Designing a minibinder for osmotically inducible protein C

The target is osmotically inducible protein C from Marinitoga. The site combines a strand near the end of the chain with a neighboring helix and loop, mixing hydrophobic side chains with acidic glutamates.

Target sequence: MEIELKNTTGMQFVSKTPSGHDVIIDASPEVGGTGSGPRALELFLLGIGGCTGIDVAMILKKMKVDYKDLRVKLETERKENHPRAFTKIHIKYYFKGNNLPIEKLERAVKLSQEKYCSASATVKGVAEVTYEIIVEEE

Starting 75-residue minibinder: SARIRRRLEQIIEDFAARVERYERGEGGYWTFSRDANGRRRATFIPGDRKPTLEDIRENLAFDLEDLLEEIERAQ

This is the structural model for those sequences.
Amino acid sequence: MEIELKNTTGMQFVSKTPSGHDVIIDASPEVGGTGSGPRALELFLLGIGGCTGIDVAMILKKMKVDYKDLRVKLETERKENHPRAFTKIHIKYYFKGNNLPIEKLERAVKLSQEKYCSASATVKGVAEVTYEIIVEEE
Amino acid sequence: SARIRRRLEQIIEDFAARVERYERGEGGYWTFSRDANGRRRATFIPGDRKPTLEDIRENLAFDLEDLLEEIERAQ
């Protein structure tokens, strides 16, 4: 996969992804950006959460598990000094539904984290990746 | 009712899966609590801590008490 970004105006970058979607990246106003798009590290975290979230959704669809809501929340820790790399990424999977098969939910998340999630596997070399699963009744 | 029956069947399936995890010696365990509205909240904690038979019994008891409360509310 190849991705190209082009600086357009100020600190803004734009890209058309290989899948045909336009993405804008900008710096925060505090460092001279216009806030016209997400910050680079926001997209980085969205990539991690999206990768595992899609895995889980696909696995549960194959298991015929119908949840009402699935949210993936990432909480992070970073080094204090530059470069301020992530040291810990904690992923919370929130499921809401009626009479959900919670053991199947755990299995789907485990398969993503241990087998399928390329993003999690990539960052585990430099950051501690942990998770928990929260199941709430609707 | 069909809803109560389905709930009981799911409780039994989850219990059986926890017994299998225990027999395999697989780490990770569920904790149960109630949210601000009294609804069951289940949290899975992964890791090296293995579930005990007491953990499994407590999870089952919580689920059965939750089912009994649902039955009483349907009266």
């Amino acid at each position: 996969m190849e991705i190209e970004l082009k600086n357009t105006t100020g600190m803004q970058f734009v890209s058309k992804t290989p899948s045909g979607h336009d993405v804008i990246i900008d710096a925060s106003p505090e460092v001279g950006g216009t806030g016209s798009g997400p910050r680079a590290l926001e997209l980085f975290l969205l990539g991690i959460g999206g990768c595992t979230g899609i895995d889980v959704a696909m696995i549960l669809k194959k298991m015929k598990v119908d949840y009402k809501d699935l949210r993936v929340k990432l909480e992070t820790e970073r080094k204090e000094n530059h470069p301020r790399a992530f040291t810990k990424i904690h992923i919370k999977y929130y499921f809401k539904g009626n009479n959900l098969p919670i053991e199947k939910l755990e299995r789907a998340v485990k398969l993503s984290q241990e087998k399928y999630c390329s993003a999690s596997a990539t960052v585990k070399g430099v950051a501690e990746v942990t998770y928990e699963i929260i199941v709430e009744e609707e | 009712s069909a809803r109560i029956r389905r709930r009981l069947e799911q409780i039994i399936e989850d219990f059986a899966a926890r017994v299998e995890r225990y027999e395999r010696g697989e780490g990770g365990y569920w904790t149960f609590s109630r949210d601000a509205n009294g609804r069951r909240r289940a949290t899975f904690i992964p890791g090296d801590r293995k579930p005990t038979l007491e953990d499994i019994r407590e999870n089952l008891a919580f689920d059965l008490e939750d089912l009994l409360e649902e039955i009483e509310r349907a009266q």

All structures and binding outcomes here are predictions from computer-built interfaces, not measurements.

At the start, the binder's second strand pairs with the target's strand, while its first helix lies across target Asn99 and Glu103. Binder Trp30 and Phe32 rest on target Ile102. Each trial mutates the baseline, the best binder so far.

With Arg39→Glu/Arg41→His/Phe44→Trp, predicted binding goes down sharply. Binder Arg39 lies against target Glu137 and Glu138, and binder Arg41 forms a salt bridge with target Glu136, so losing positive charge may hurt. The variant has no reliable bound structure, however, and the bulkier tryptophan could also matter.

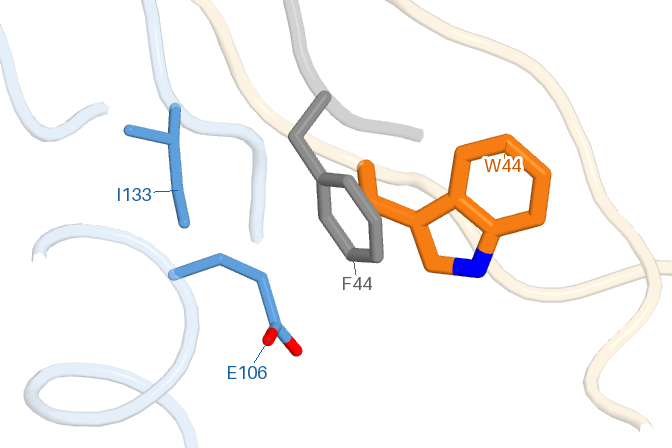
Phe44→Trp is overlaid on the baseline pose, with the old side chain gray, the new one orange, and target Glu106 and Ile133 blue. Here and below, any dashes link polar atoms that lie close in one sampled model; only those that persist from model to model count as bonds in the text.

For Gly27→Pro/Arg39→Lys, we'd expect binding to be much weaker than the baseline's. The model cannot place this variant with confidence. Lysine preserves the charge facing target Glu137 and Glu138, which casts some suspicion on the loop proline.

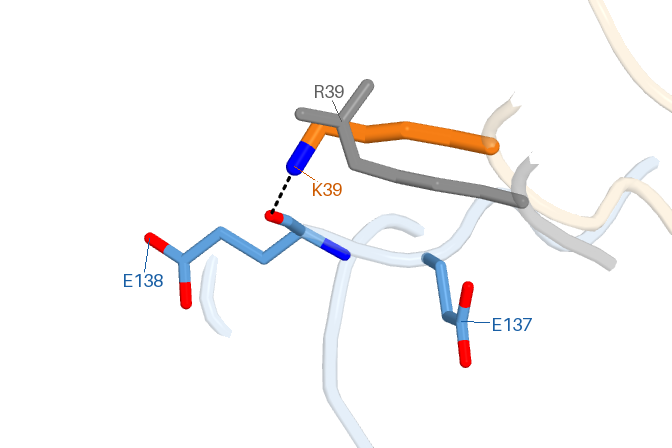
Arg39→Lys is shown with target Glu137 and Glu138.

Looking at Ala42→Val/Pro46→Tyr, the computed verdict is strongly unfavorable. Binder Ala42 pairs its backbone with target Val135, and binder Pro46 touches target Tyr131. Larger side chains might crowd this seam, though no dependable complex emerges to show it.

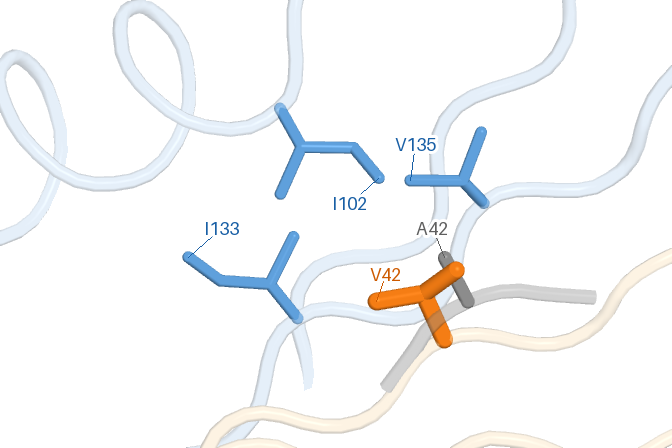
Ala42→Val is shown with target Ile102, Ile133 and Val135.

With Glu26→Asp/Phe44→Trp, modelled binding drops steeply, and the binder's placement becomes uncertain. Shortening binder Glu26 could strain its salt bridge to target Lys110. Tryptophan may also fit poorly where binder Phe44 nestles against target Glu106 and Ile133.

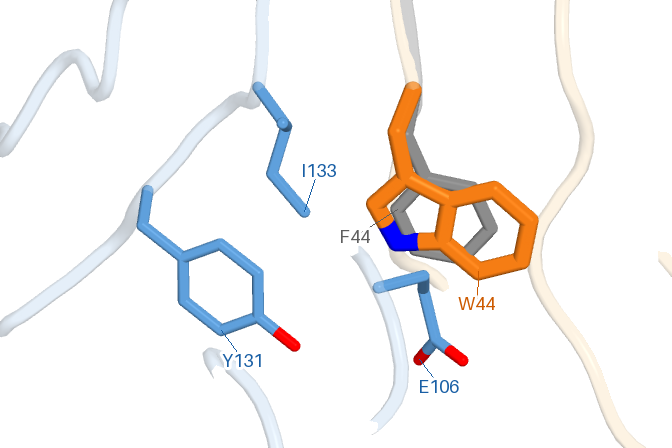
Phe44→Trp is shown with target Glu106, Tyr131 and Ile133.

For Gln10→Arg/Pro46→Leu, we'd expect far weaker binding. One mutation puts a long, charged side chain where glutamine meets the target's Asn99 to Pro101 loop, and the other removes a rigid residue beside target Tyr131. Without a trustworthy structure, the cause stays open.

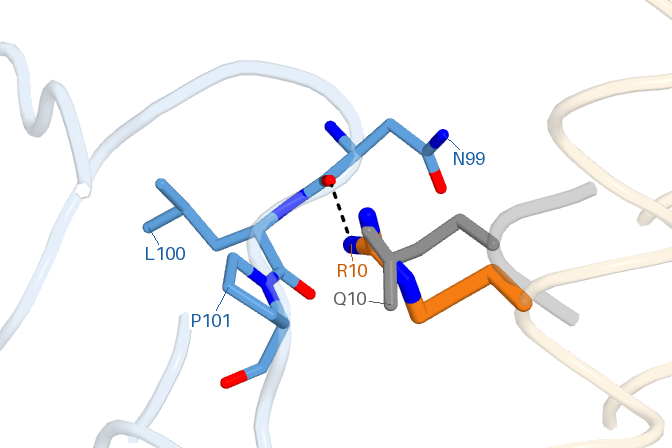
Gln10→Arg is shown with target Asn99, Leu100 and Pro101.

The predicted verdict on Arg40→Lys/Phe44→Met is very unfavorable, with no convincing bound arrangement. Lysine may not reproduce arginine's salt bridge to target Glu137, and flexible methionine lacks the flat ring that covers target Ile133.

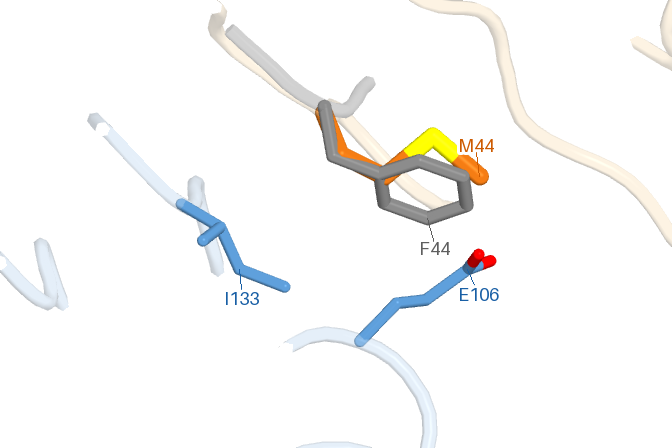
Phe44→Met is shown with target Glu106 and Ile133.

With Gly27→Pro alone, predicted binding falls sharply. Binder Gly27 has no lasting target contact, yet the variant no longer docks reliably. Glycine allows backbone angles that proline cannot adopt, so the loop leading toward binder Trp30 probably needs that freedom.

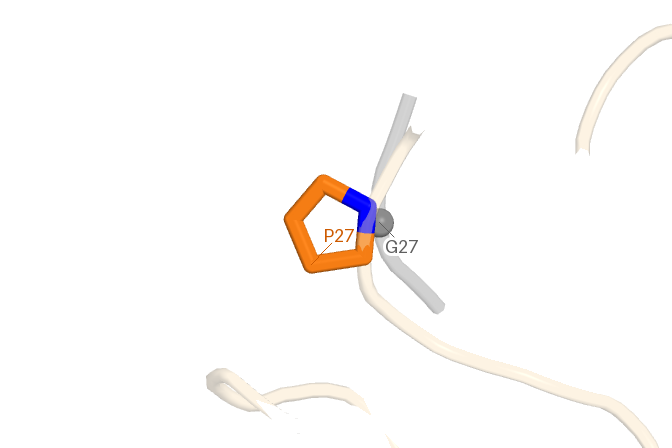
Gly27→Pro is shown with no target residue close enough to draw.

For Asp35→Asn, we'd expect stronger binding than the baseline's. The aspartate, on the binder's first strand, has no steady partner, and asparagine only grazes target Glu136 and Glu137. Removing a negative charge near them plausibly eases repulsion. Binder Arg39 also gains a hydrogen bond to the backbone of target Glu138, and binder Arg40 reaches target Ile102. This becomes the baseline.

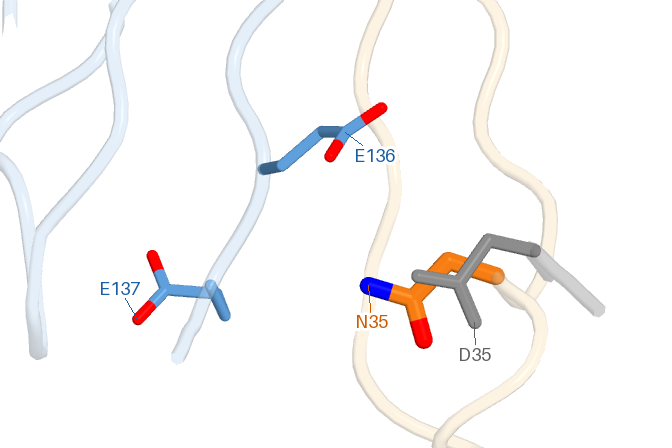
Asp35→Asn is shown with target Glu136 and Glu137.

Looking at Glu23→Arg/Gly27→Pro/Phe32→Met, the modelled verdict is strongly unfavorable, and the complex is poorly defined. Binder Glu23 has no regular target partner, while binder Phe32 lays its ring on target Ile102. Losing that ring may hurt, but the proline could be explanation enough.

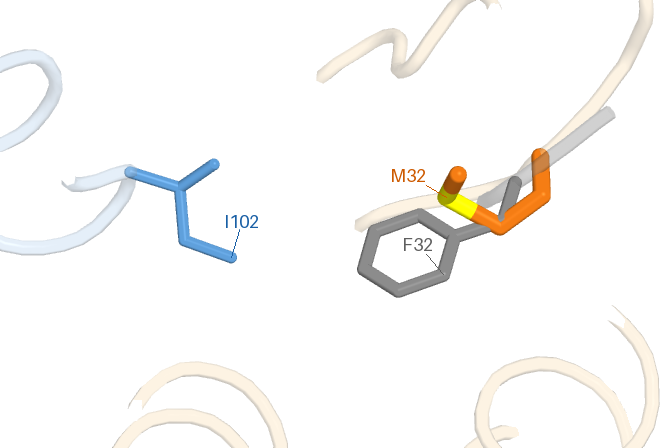
Phe32→Met is shown with target Ile102.

With Ala17→Gln/Arg18→Val/Arg39→Tyr, computed binding goes far down, leaving no credible pose. Binder Ala17 and Arg18 both meet target Glu103, the latter through a salt bridge. Crowding that glutamate while removing arginines that face acidic residues is a plausible cause.

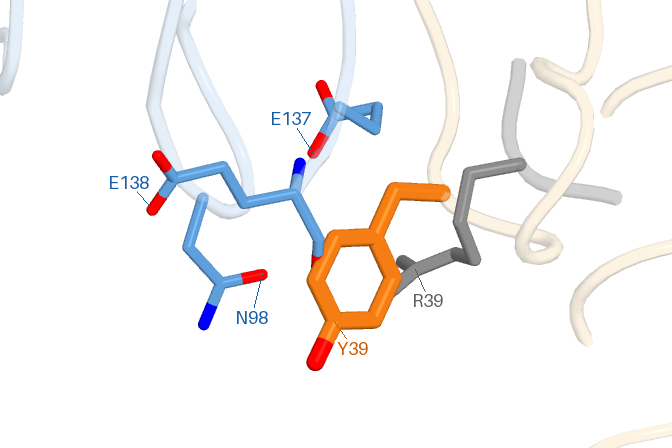
Arg39→Tyr is overlaid on the baseline pose beside target Asn98, Glu137 and Glu138.

For Phe32→Met/Pro46→Ser, we'd expect weaker binding. Serine has the backbone NH that proline lacks, and it pairs with the backbone of target Tyr131. But binder positions 32 and 40 both lose touch with target Ile102. Although binder Asp14 now meets it, the lost packing seems to outweigh the gains.

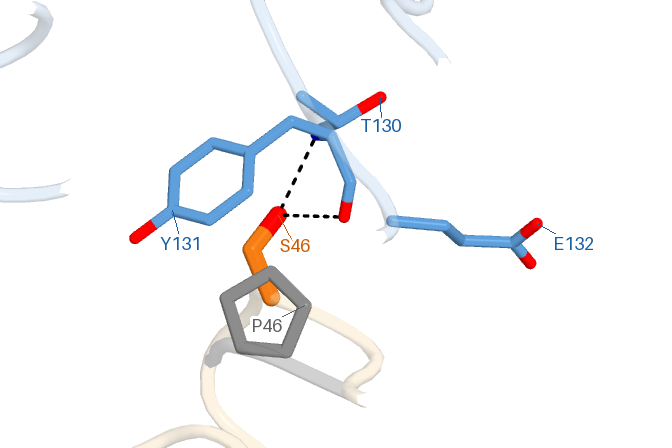
Pro46→Ser is shown with target Thr130, Tyr131 and Glu132.

The computed verdict on Arg40→Leu/Arg41→Tyr/Phe44→Tyr is very unfavorable. Neutral replacements cannot keep the arginines' salt bridges to target Glu137 and Glu136, and binder position 44 gains a hydroxyl that may be awkward to bury. The pose is too uncertain to confirm either explanation.

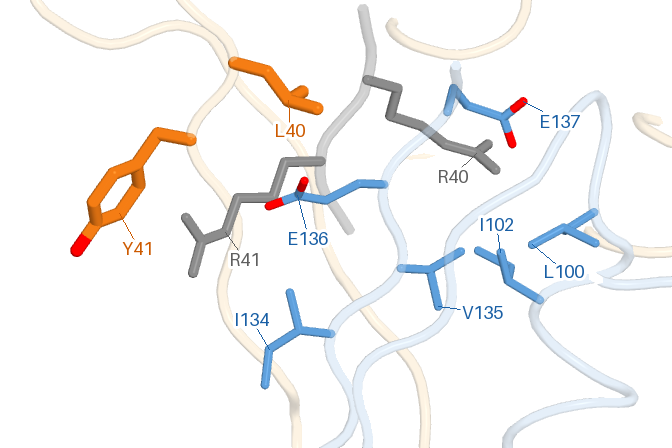
Arg40→Leu/Arg41→Tyr is overlaid on the baseline pose near target Ile102, Ile134, Glu136 and Glu137.

With Arg6→Ala/Arg39→Lys, predicted binding drops steeply, and no clear complex forms. Binder Arg6 only brushes target Asn99, and lysine keeps the charge near target Glu137 and Glu138, so the contacts don't explain so large a loss.

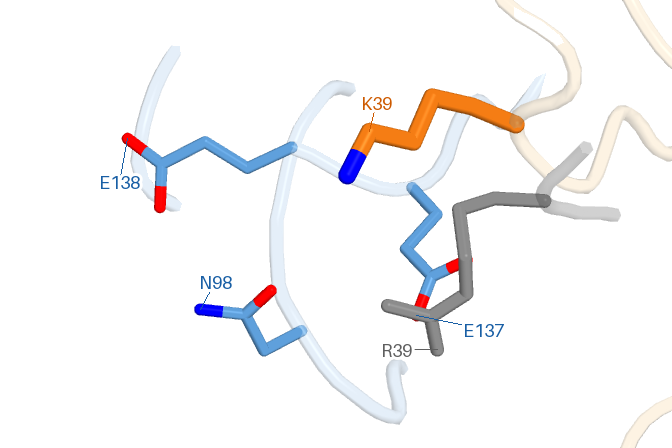
Arg39→Lys is shown with target Asn98, Glu137 and Glu138.

For Arg6→Ala/Pro46→Ser/Asp55→Glu, we'd expect stronger binding. Binder Ser46 again pairs with target Tyr131, this time with binder Phe32 intact. Binder Ala6 makes a backbone hydrogen bond to target Asn99, binder Arg21 settles against target Glu103 and Glu106, and position 55 stays out of contact. Extended strand pairing may be the reason, though no mutation is isolated. All three carry forward.

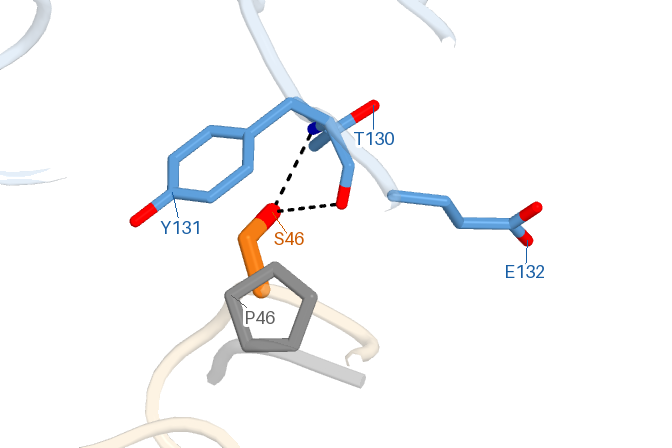
Pro46→Ser is shown with target Thr130, Tyr131 and Glu132.

Looking at Gln10→Leu/Trp30→His/Phe44→Tyr, the predicted verdict is strongly unfavorable, and docking is unreliable. Binder Trp30 spans target Ile102, Ile133 and Val135, a hydrophobic patch that the smaller, more polar histidine probably covers poorly. The other mutations, beside target Pro101 and Ile133, may contribute.

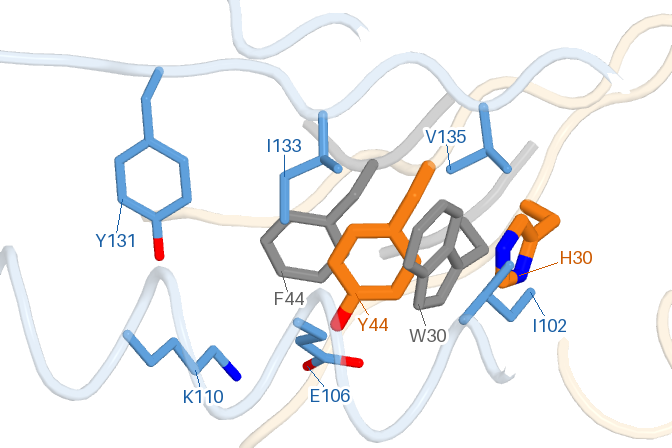
Trp30→His/Phe44→Tyr is overlaid on the baseline pose near target Ile102, Glu106, Ile133 and Val135.

With Arg39→Lys/Leu68→Ala, modelled binding goes up. Where arginine lies against target Glu137 and Glu138, lysine touches the former and hydrogen-bonds to the latter's backbone. Binder position 68, on the second helix, has no steady target contact, and binder Arg21 and Gly27 lose some, so the gain has no clear explanation. Both mutations join the baseline. It now holds Ala6 and Lys39, a pair that fares badly in an earlier trial, which suggests that context matters.

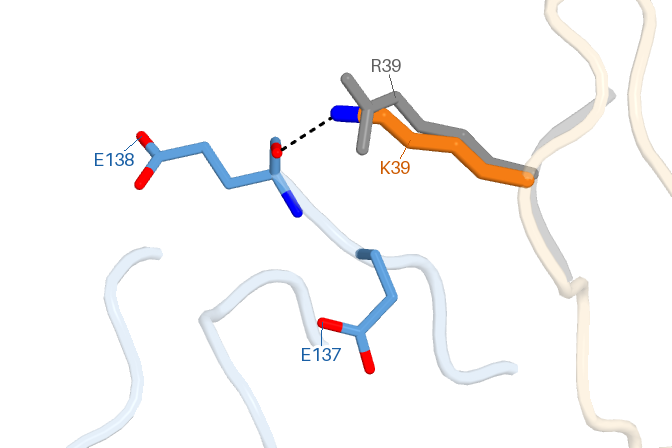
Arg39→Lys is shown with target Glu137 and Glu138.

For Arg18→Ala, we'd expect weaker binding than the baseline's. Alanine gives up both the packing and the salt bridge with target Glu103, and binder Asp14 and Arg21 lose their hold on it too. The arginine appears to support a whole network around this glutamate.

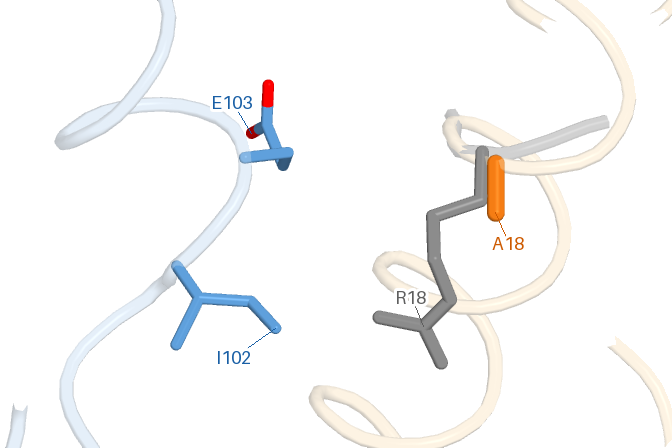
Arg18→Ala is shown with target Ile102 and Glu103.

The modelled verdict on Phe15→Thr/Glu23→Arg/Gly27→Pro is very unfavorable. Binder positions 15 and 23 stay off the target, and position 27 only skims target Lys110 before and after. The modest contact shifts elsewhere don't explain the drop. A strained loop, or poorer internal packing without Phe15, might.

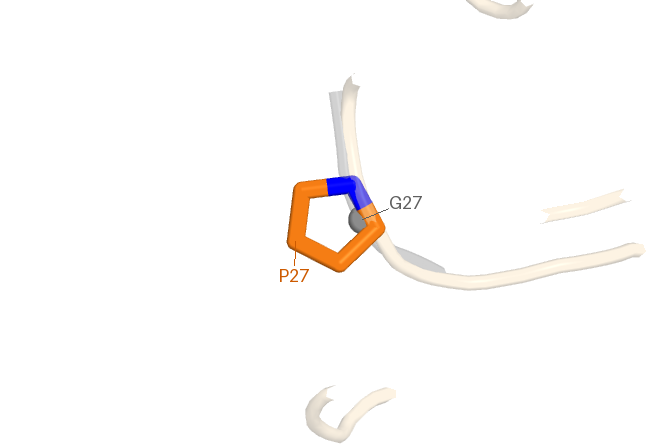
Gly27→Pro is shown without target residues, as none is near enough to draw.

With Glu72→Arg, predicted binding stays about the same. Neither side chain engages the target from this spot on the binder's second helix, which is presumably why reversing the charge matters so little. The baseline stands.

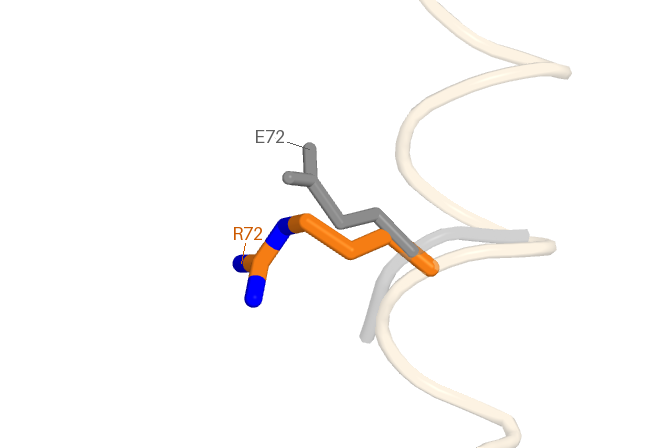
Glu72→Arg is shown with no target residue close enough to draw.

The best design carries Arg6→Ala/Asp35→Asn/Arg39→Lys/Pro46→Ser/Asp55→Glu/Leu68→Ala. It has a confidently modelled interface and is predicted to bind far better than the starting design.

Final sequence: SARIRARLEQIIEDFAARVERYERGEGGYWTFSRNANGKRRATFISGDRKPTLEEIRENLAFDLEDLAEEIERAQ

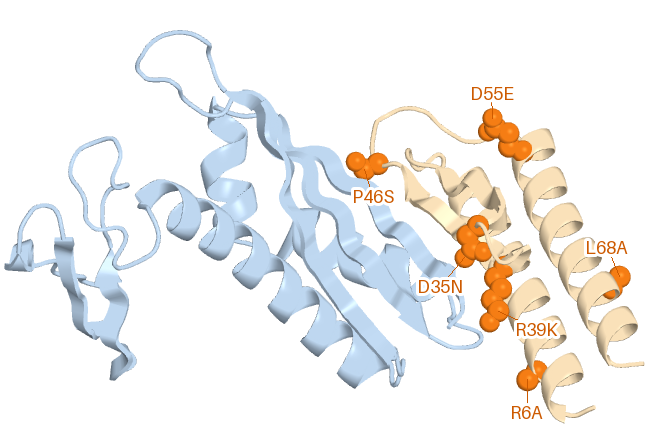
The final complex shows the target in pale blue and the binder in pale orange, with mutated side chains as orange spheres.

For this target, the predictions favor a binder strand whose Ala42, Phe44 and adjoining Ser46 pair with the backbone of target Val135, Ile133 and Tyr131. They favor aromatic cover from binder Trp30, Phe32 and Phe44 over the hydrophobic patch around target Ile102 and Ile133, though none of these rings is tested alone. Around that patch they prefer positive charge: binder Arg18 and Arg21 facing the target helix's glutamates, and Lys39, Arg40 and Arg41 facing its acidic tail, with neutral Asn35 nearby.

The clearest things to avoid in the binder are proline at 27, aspartate at 35 and trimming Arg18 to alanine. More tentatively, the predictions also discourage swapping the aromatic rings, enlarging Ala42 or stripping positive charge from the pairing strand.